# Reshaping an antibody Fv against an Imm33-like protein

The target is an Imm33-like domain-containing protein from Burkholderiales, possibly just one domain of it. The site spans several strands, their neighboring loops and a little helix, mixing aromatic and aliphatic side chains with charged ones.

Target sequence: MSDDQKNICQRFGAEYMPPEASQKVGISLGSLENLPLHAVRLSPENGTSGWYIYGGEYSTDADFYQPLHVAHLVQRCPNIVPYLALPPGWRVLLAPNYEDVWFDGGLLKDVTEGM

Starting Fv: VH: EVQLVESGGGLVQPGGSLRLSCAASGFDFSLYKMNWVRQAPGKGLEWVGEIGSELYGYTTHYAESVKGRFTISRDDSKNSLYLQMNSLKTEDTAVYYCARSDGNPGSEARYYASGDPWGQGTTVTVSS VL: DIVMTQTPLSLSVTPGQPASISCKSSQSFDGPLALSYFNWVLQKPGQSPQRLIYEVSNRASGVPDRFSGSGSGTDFTLKISRVEAEDVGVYYCMQGVKGFTFGQGTKLEIK

All structures and binding outcomes here are computational predictions rather than measurements. Antibody residues are marked HC (heavy chain) or LC (light chain), and unmarked residues belong to the target. Numbering is sequential along each chain. The parent is the best design so far.

## Glutamate in place of HC Leu55, isoleucine in place of LC Tyr37

This design scores far below the starting Fv. In the parent, HC Leu55 rests on target Pro36 and LC Tyr37 on target Tyr58. The mutant cannot be placed reliably, so we can only suspect that adding charge at one nonpolar contact and removing a ring from another is costly.

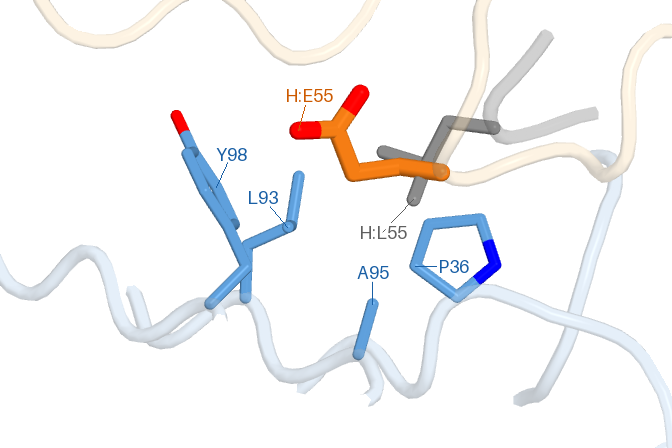
Glutamate in place of HC Leu55 near target Pro36, Leu93 and Tyr98, with the old side chain gray, the new one orange and target residues blue. Only one of the repeated predictions is pictured each time, with dashes for its possible hydrogen bonds; the discussion ignores those that don't recur across predictions.

## Aspartate in place of LC Gly31

The modelled interaction gets stronger, and this becomes the parent. Glycine only grazes target Tyr58, whereas aspartate lies against Leu42. Next door, LC Pro32 trades target Leu42, Tyr52 and Tyr65 for Leu107. A side chain here may add contact surface and restrain the loop.

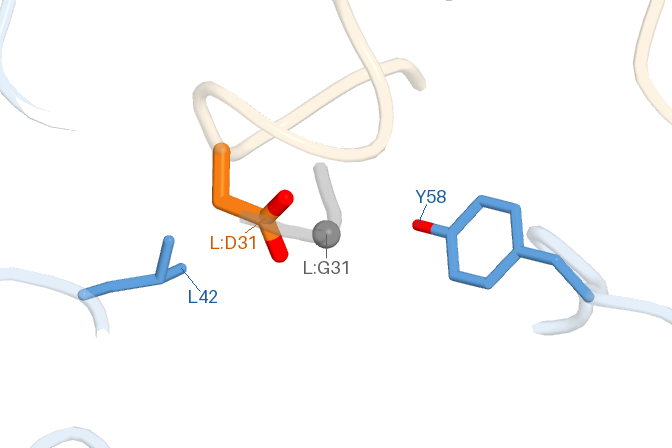
Aspartate in place of LC Gly31 beside target Leu42 and Tyr58, with the old binder overlaid on the new pose.

## Histidine in place of LC Val97

Histidine makes the modelled interaction much weaker. Valine fits against target Tyr58, Ser59 and Thr60, but histidine keeps only Tyr58. Hydrogen bonds from the heavy chain to target His38 and Asp100 also disappear, suggesting that the larger, polar ring disturbs the fit well beyond its own position.

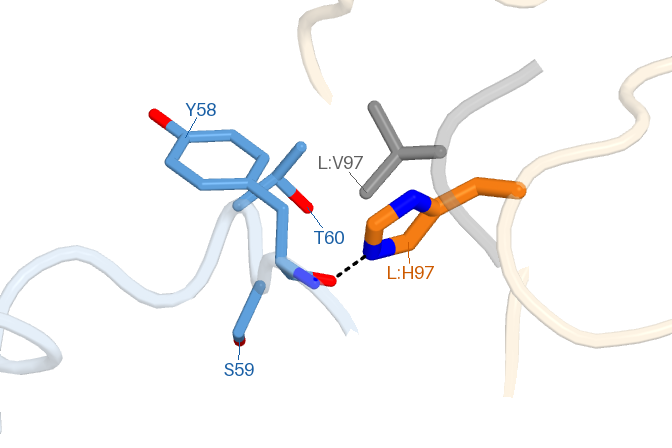
Histidine in place of LC Val97, with target Tyr58, Ser59 and Thr60.

## Proline in place of HC Gly106, asparagine in place of LC Asp31

The pair scores above the parent, and both mutations carry forward. Proline gives up glycine's backbone hydrogen bond to target Asp100, while asparagine keeps the Leu42 contact. HC Asn104 gains a hydrogen bond to target Tyr98, and HC Pro105 leaves Leu93. A stiffer loop or one less negative charge could help, but their effects cannot be separated.

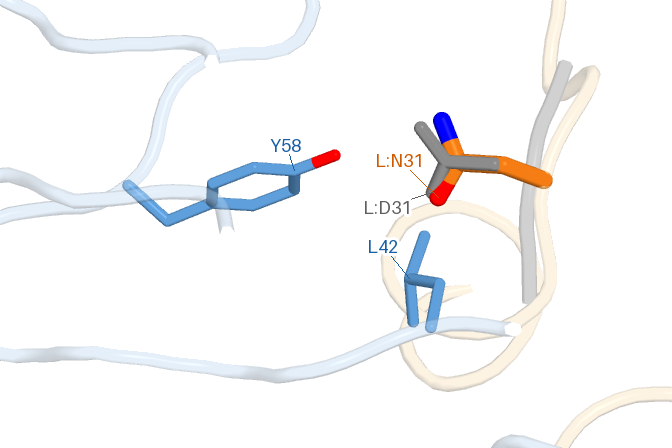
Asparagine in place of LC Asp31, with target Leu42 and Tyr58.

## Histidine in place of HC Tyr56, threonine in place of LC Lys98

Here the modelled interaction weakens sharply. The parent's tyrosine covers target Pro36, Gly56 and Glu57 and hydrogen-bonds to His38, while its lysine forms a salt bridge with Asp61. The smaller replacements plausibly sacrifice both packing and charge pairing, though there is no trustworthy pose to inspect.

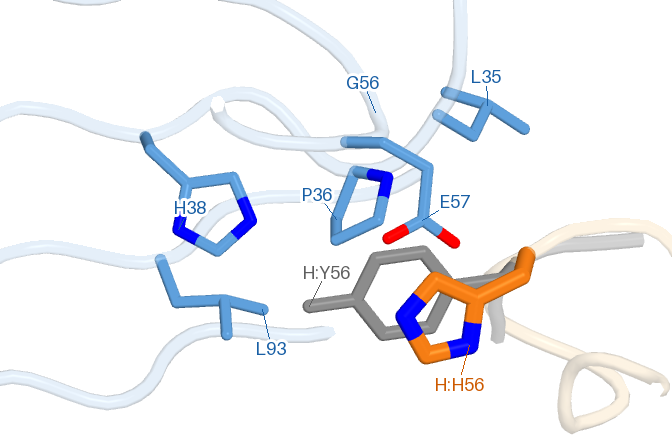
Histidine in place of HC Tyr56 near target Pro36, His38 and Glu57, with the variant overlaid on the parent's pose.

## Glycine in place of LC Leu33, arginine in place of LC Tyr37

This combination scores far below the parent. Leucine contacts target Val40 and Tyr58, whereas glycine merely brushes Leu42 and Arg91. Arginine loses the tyrosine's contact with Tyr58 and finds no lasting partner. Stripping nonpolar surface from around target Tyr58 is a likely cause.

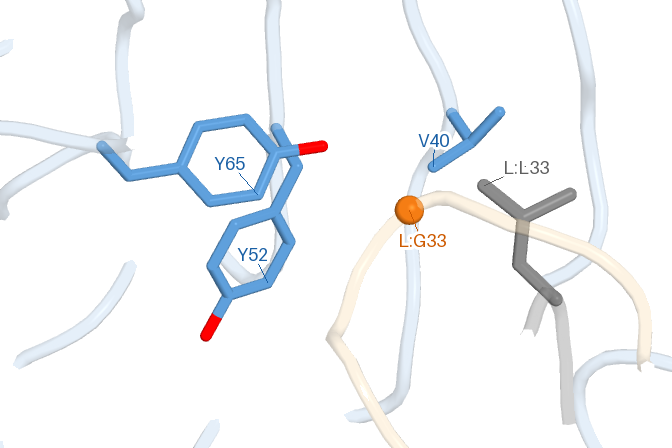
Glycine in place of LC Leu33 near target Val40, Tyr52 and Tyr65, with the old binder overlaid on the new pose.

## Tryptophan in place of HC Arg110, isoleucine in place of LC Val56

The modelled interaction gets weaker. Tryptophan preserves arginine's packing against target Trp102 but cannot make its salt bridge to Asp100. Neither valine nor isoleucine engages the target consistently. The lost bridge and the added bulk are both possible causes.

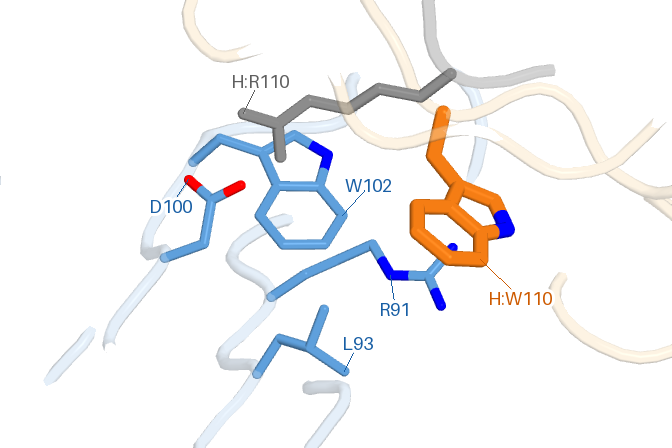
Tryptophan in place of HC Arg110, with target Arg91, Leu93, Asp100 and Trp102.

## Histidine in place of HC Lys33, isoleucine in place of LC Val56

Together these score below the parent. Lysine's salt bridge to target Glu57 becomes a hydrogen bond from histidine, which is usually uncharged. Isoleucine now reaches Val111, but hydrogen bonds to target Tyr98 and Asp61 are lost elsewhere. The new packing apparently does not cover the polar losses.

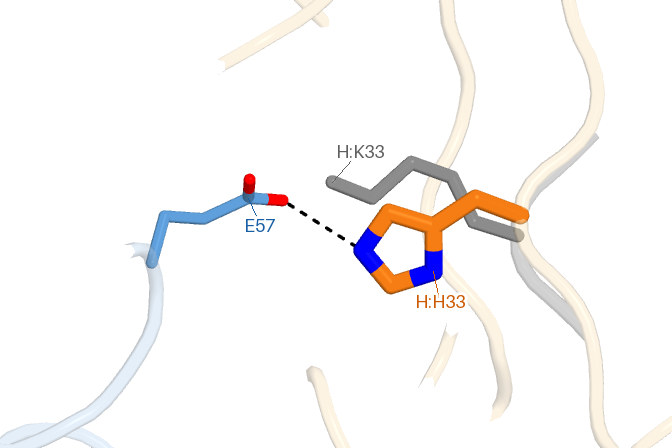
Histidine in place of HC Lys33, with target Glu57.

## Glutamine in place of HC Arg110, alanine in place of LC Val56

The modelled interaction is essentially unchanged, and the parent stays. Glutamine abandons target Asp100 and Trp102, and alanine, like valine, has no regular partner. New contacts from LC Gln27 to target Thr60 and the Asp61 backbone may compensate. The salt bridge looks dispensable, so its loss alone is a poor explanation for the tryptophan design.

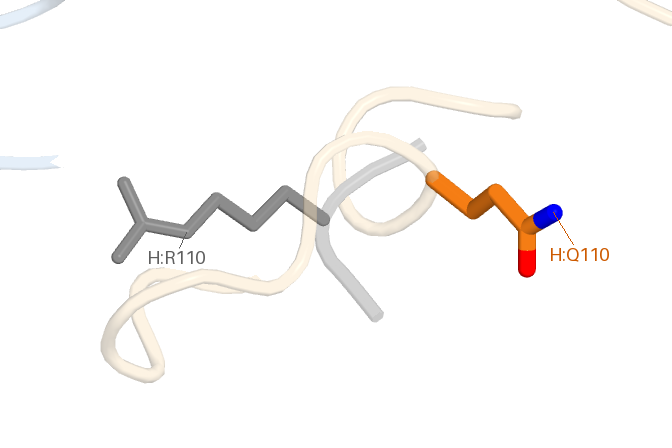
Glutamine in place of HC Arg110, with the old binder overlaid on the new pose.

## Glutamine in place of HC Arg110, arginine in place of LC Ser36

This design scores above the parent and replaces it. Glutamine again lets go of the target. Where serine had no stable contact, the long arginine hydrogen-bonds to the backbone of target Gly106 and Lys109.

The pose shifts: HC Pro105 settles against target Leu93 and Trp102, and its backbone bonds to Tyr98 as HC Asn104 releases it. Since the previous glutamine design was neutral, arginine is the likelier contributor, although it is not tested alone.

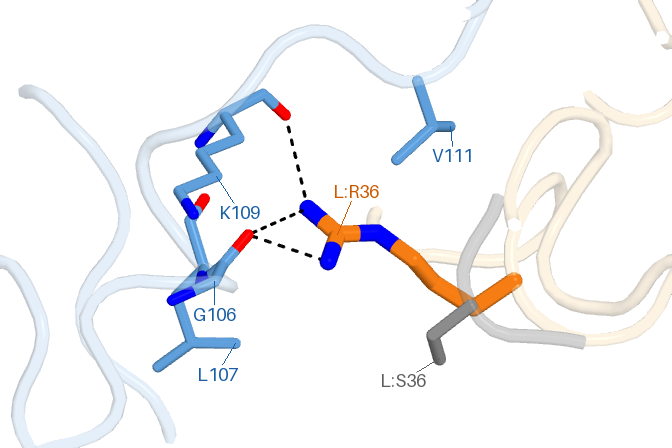
Arginine in place of LC Ser36, with target Gly106, Leu107, Lys109 and Val111.

## Methionine in place of LC Arg36, tyrosine in place of LC Lys98

A much weaker modelled interaction follows. Methionine touches target Leu107 but cannot donate arginine's hydrogen bonds. LC Lys98 has no persistent contact in this parent, and tyrosine gains none. The pose moves and HC Pro105 loses its three partners, consistent with arginine helping to hold the arrangement.

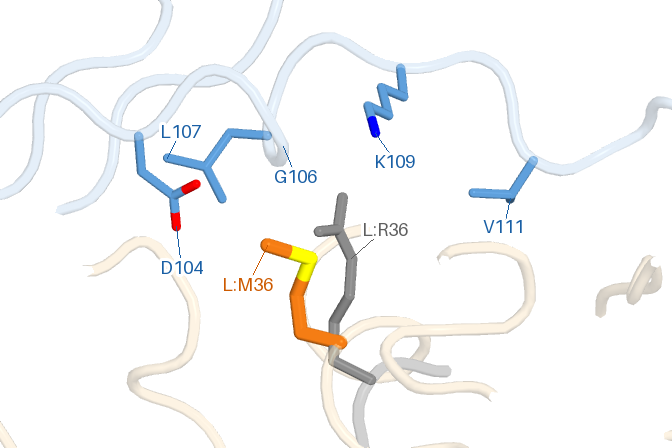
Methionine in place of LC Arg36, with target Gly106, Leu107 and Lys109.

## Glutamate in place of HC Tyr111, serine in place of LC Arg36

The double mutant scores below the parent. Tyrosine hydrogen-bonds to target Trp102 and lies against both it and Asp104. Glutamate keeps none of this, and serine loses arginine's bonds to the target backbone. The Fv shifts, picking up light-chain contacts with target Leu42, Thr60 and Asp61.

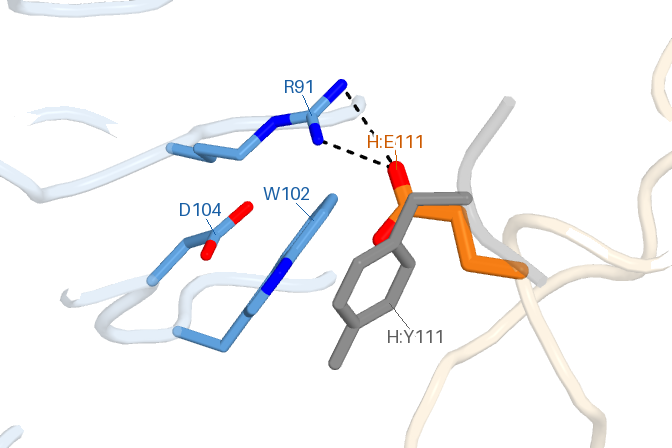
Glutamate in place of HC Tyr111, with target Arg91, Trp102 and Asp104.

## Leucine in place of HC Pro105, histidine in place of HC Tyr112

These mutations weaken the modelled interaction. Leucine only skims target Asp100, forfeiting proline's contacts with Leu93, Tyr98 and Trp102. The shorter histidine loses tyrosine's hydrogen bond to Arg91. Either loss could account for the decline.

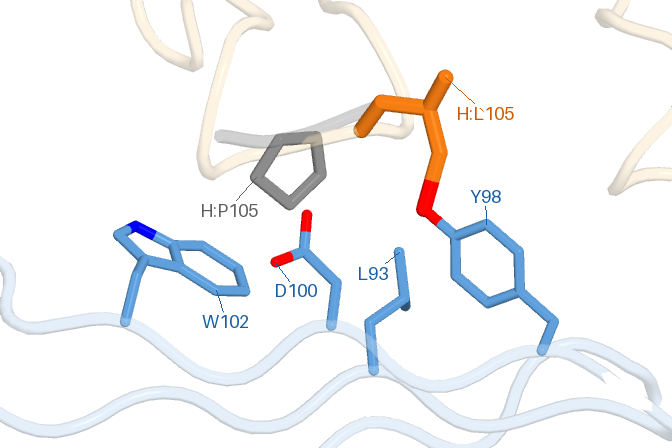
Leucine in place of HC Pro105, with target Leu93, Tyr98, Asp100 and Trp102.

## Leucine in place of HC Pro105, isoleucine in place of LC Pro32

The result scores far below the parent. Leucine again hardly reaches the target. LC Pro32 sits against target Tyr52 and Tyr65, its backbone bonded to Tyr58, whereas isoleucine meets Leu107 and Val111 in a shifted pose. Both replacements are nonpolar, so the prolines may matter for the loop shapes they impose.

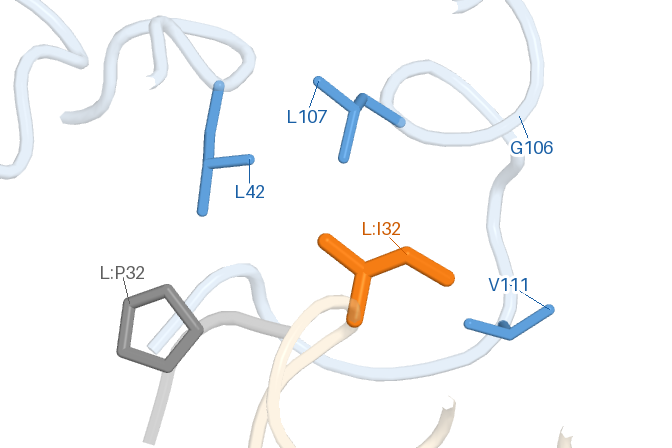
Isoleucine in place of LC Pro32 near target Leu42, Leu107 and Val111, with the old binder overlaid on the new pose.

## Glutamate in place of HC Tyr111

On its own, this mutation makes the modelled interaction much weaker. Tyrosine's contacts with target Trp102 and Asp104 vanish, and HC Pro105 releases Tyr98 and Trp102. A carboxylate offers no ring for packing and may be repelled by Asp104. The drop was smaller alongside LC Ser36, perhaps because that design could settle differently.

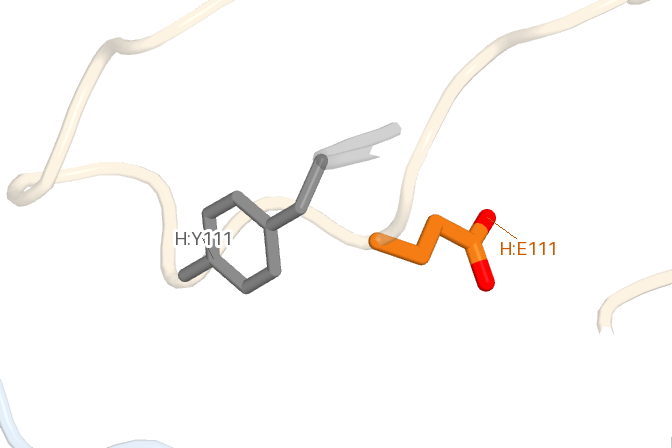
Glutamate in place of HC Tyr111, with the old binder overlaid on the new pose.

## The resulting Fv and what the target wants

The best design has proline in place of HC Gly106, glutamine in place of HC Arg110, asparagine in place of LC Gly31 and arginine in place of LC Ser36. It scores far above the start, with a confidently predicted interface.

Final Fv: VH: EVQLVESGGGLVQPGGSLRLSCAASGFDFSLYKMNWVRQAPGKGLEWVGEIGSELYGYTTHYAESVKGRFTISRDDSKNSLYLQMNSLKTEDTAVYYCARSDGNPPSEAQYYASGDPWGQGTTVTVSS VL: DIVMTQTPLSLSVTPGQPASISCKSSQSFDNPLALRYFNWVLQKPGQSPQRLIYEVSNRASGVPDRFSGSGSGTDFTLKISRVEAEDVGVYYCMQGVKGFTFGQGTKLEIK

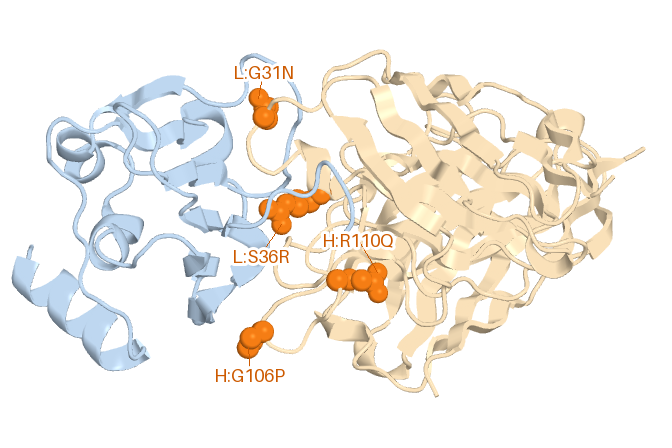
The whole final complex, with the target pale blue, the binder pale orange and side chains that differ from the start as orange spheres.

The predictions favor close packing around target Tyr58, supplied by LC Ala34, aromatic LC Tyr37 and compact LC Val97. Nearby, LC Pro32 meets target Tyr52 and Tyr65, and LC Leu33 covers Val40, Leu42 and Leu107. Hydrogen bonds to the target backbone complement this packing: small, polar LC Asn31 reaches Ser59 and Asp61, and long LC Arg36 reaches Gly106 and Lys109.

On the heavy chain, they favor rigid HC Pro105 and aromatic HC Tyr111 against target Trp102, with HC Leu55 and HC Tyr56 over Pro36. A salt bridge from HC position 110 appears optional.

The clearest mutations to avoid, each tested alone, are histidine in place of LC Val97 and glutamate in place of HC Tyr111. Paired mutations argue, less directly, against shrinking or charging the packing residues, replacing the contacting prolines, or removing the hydrogen-bond donors of LC Arg36.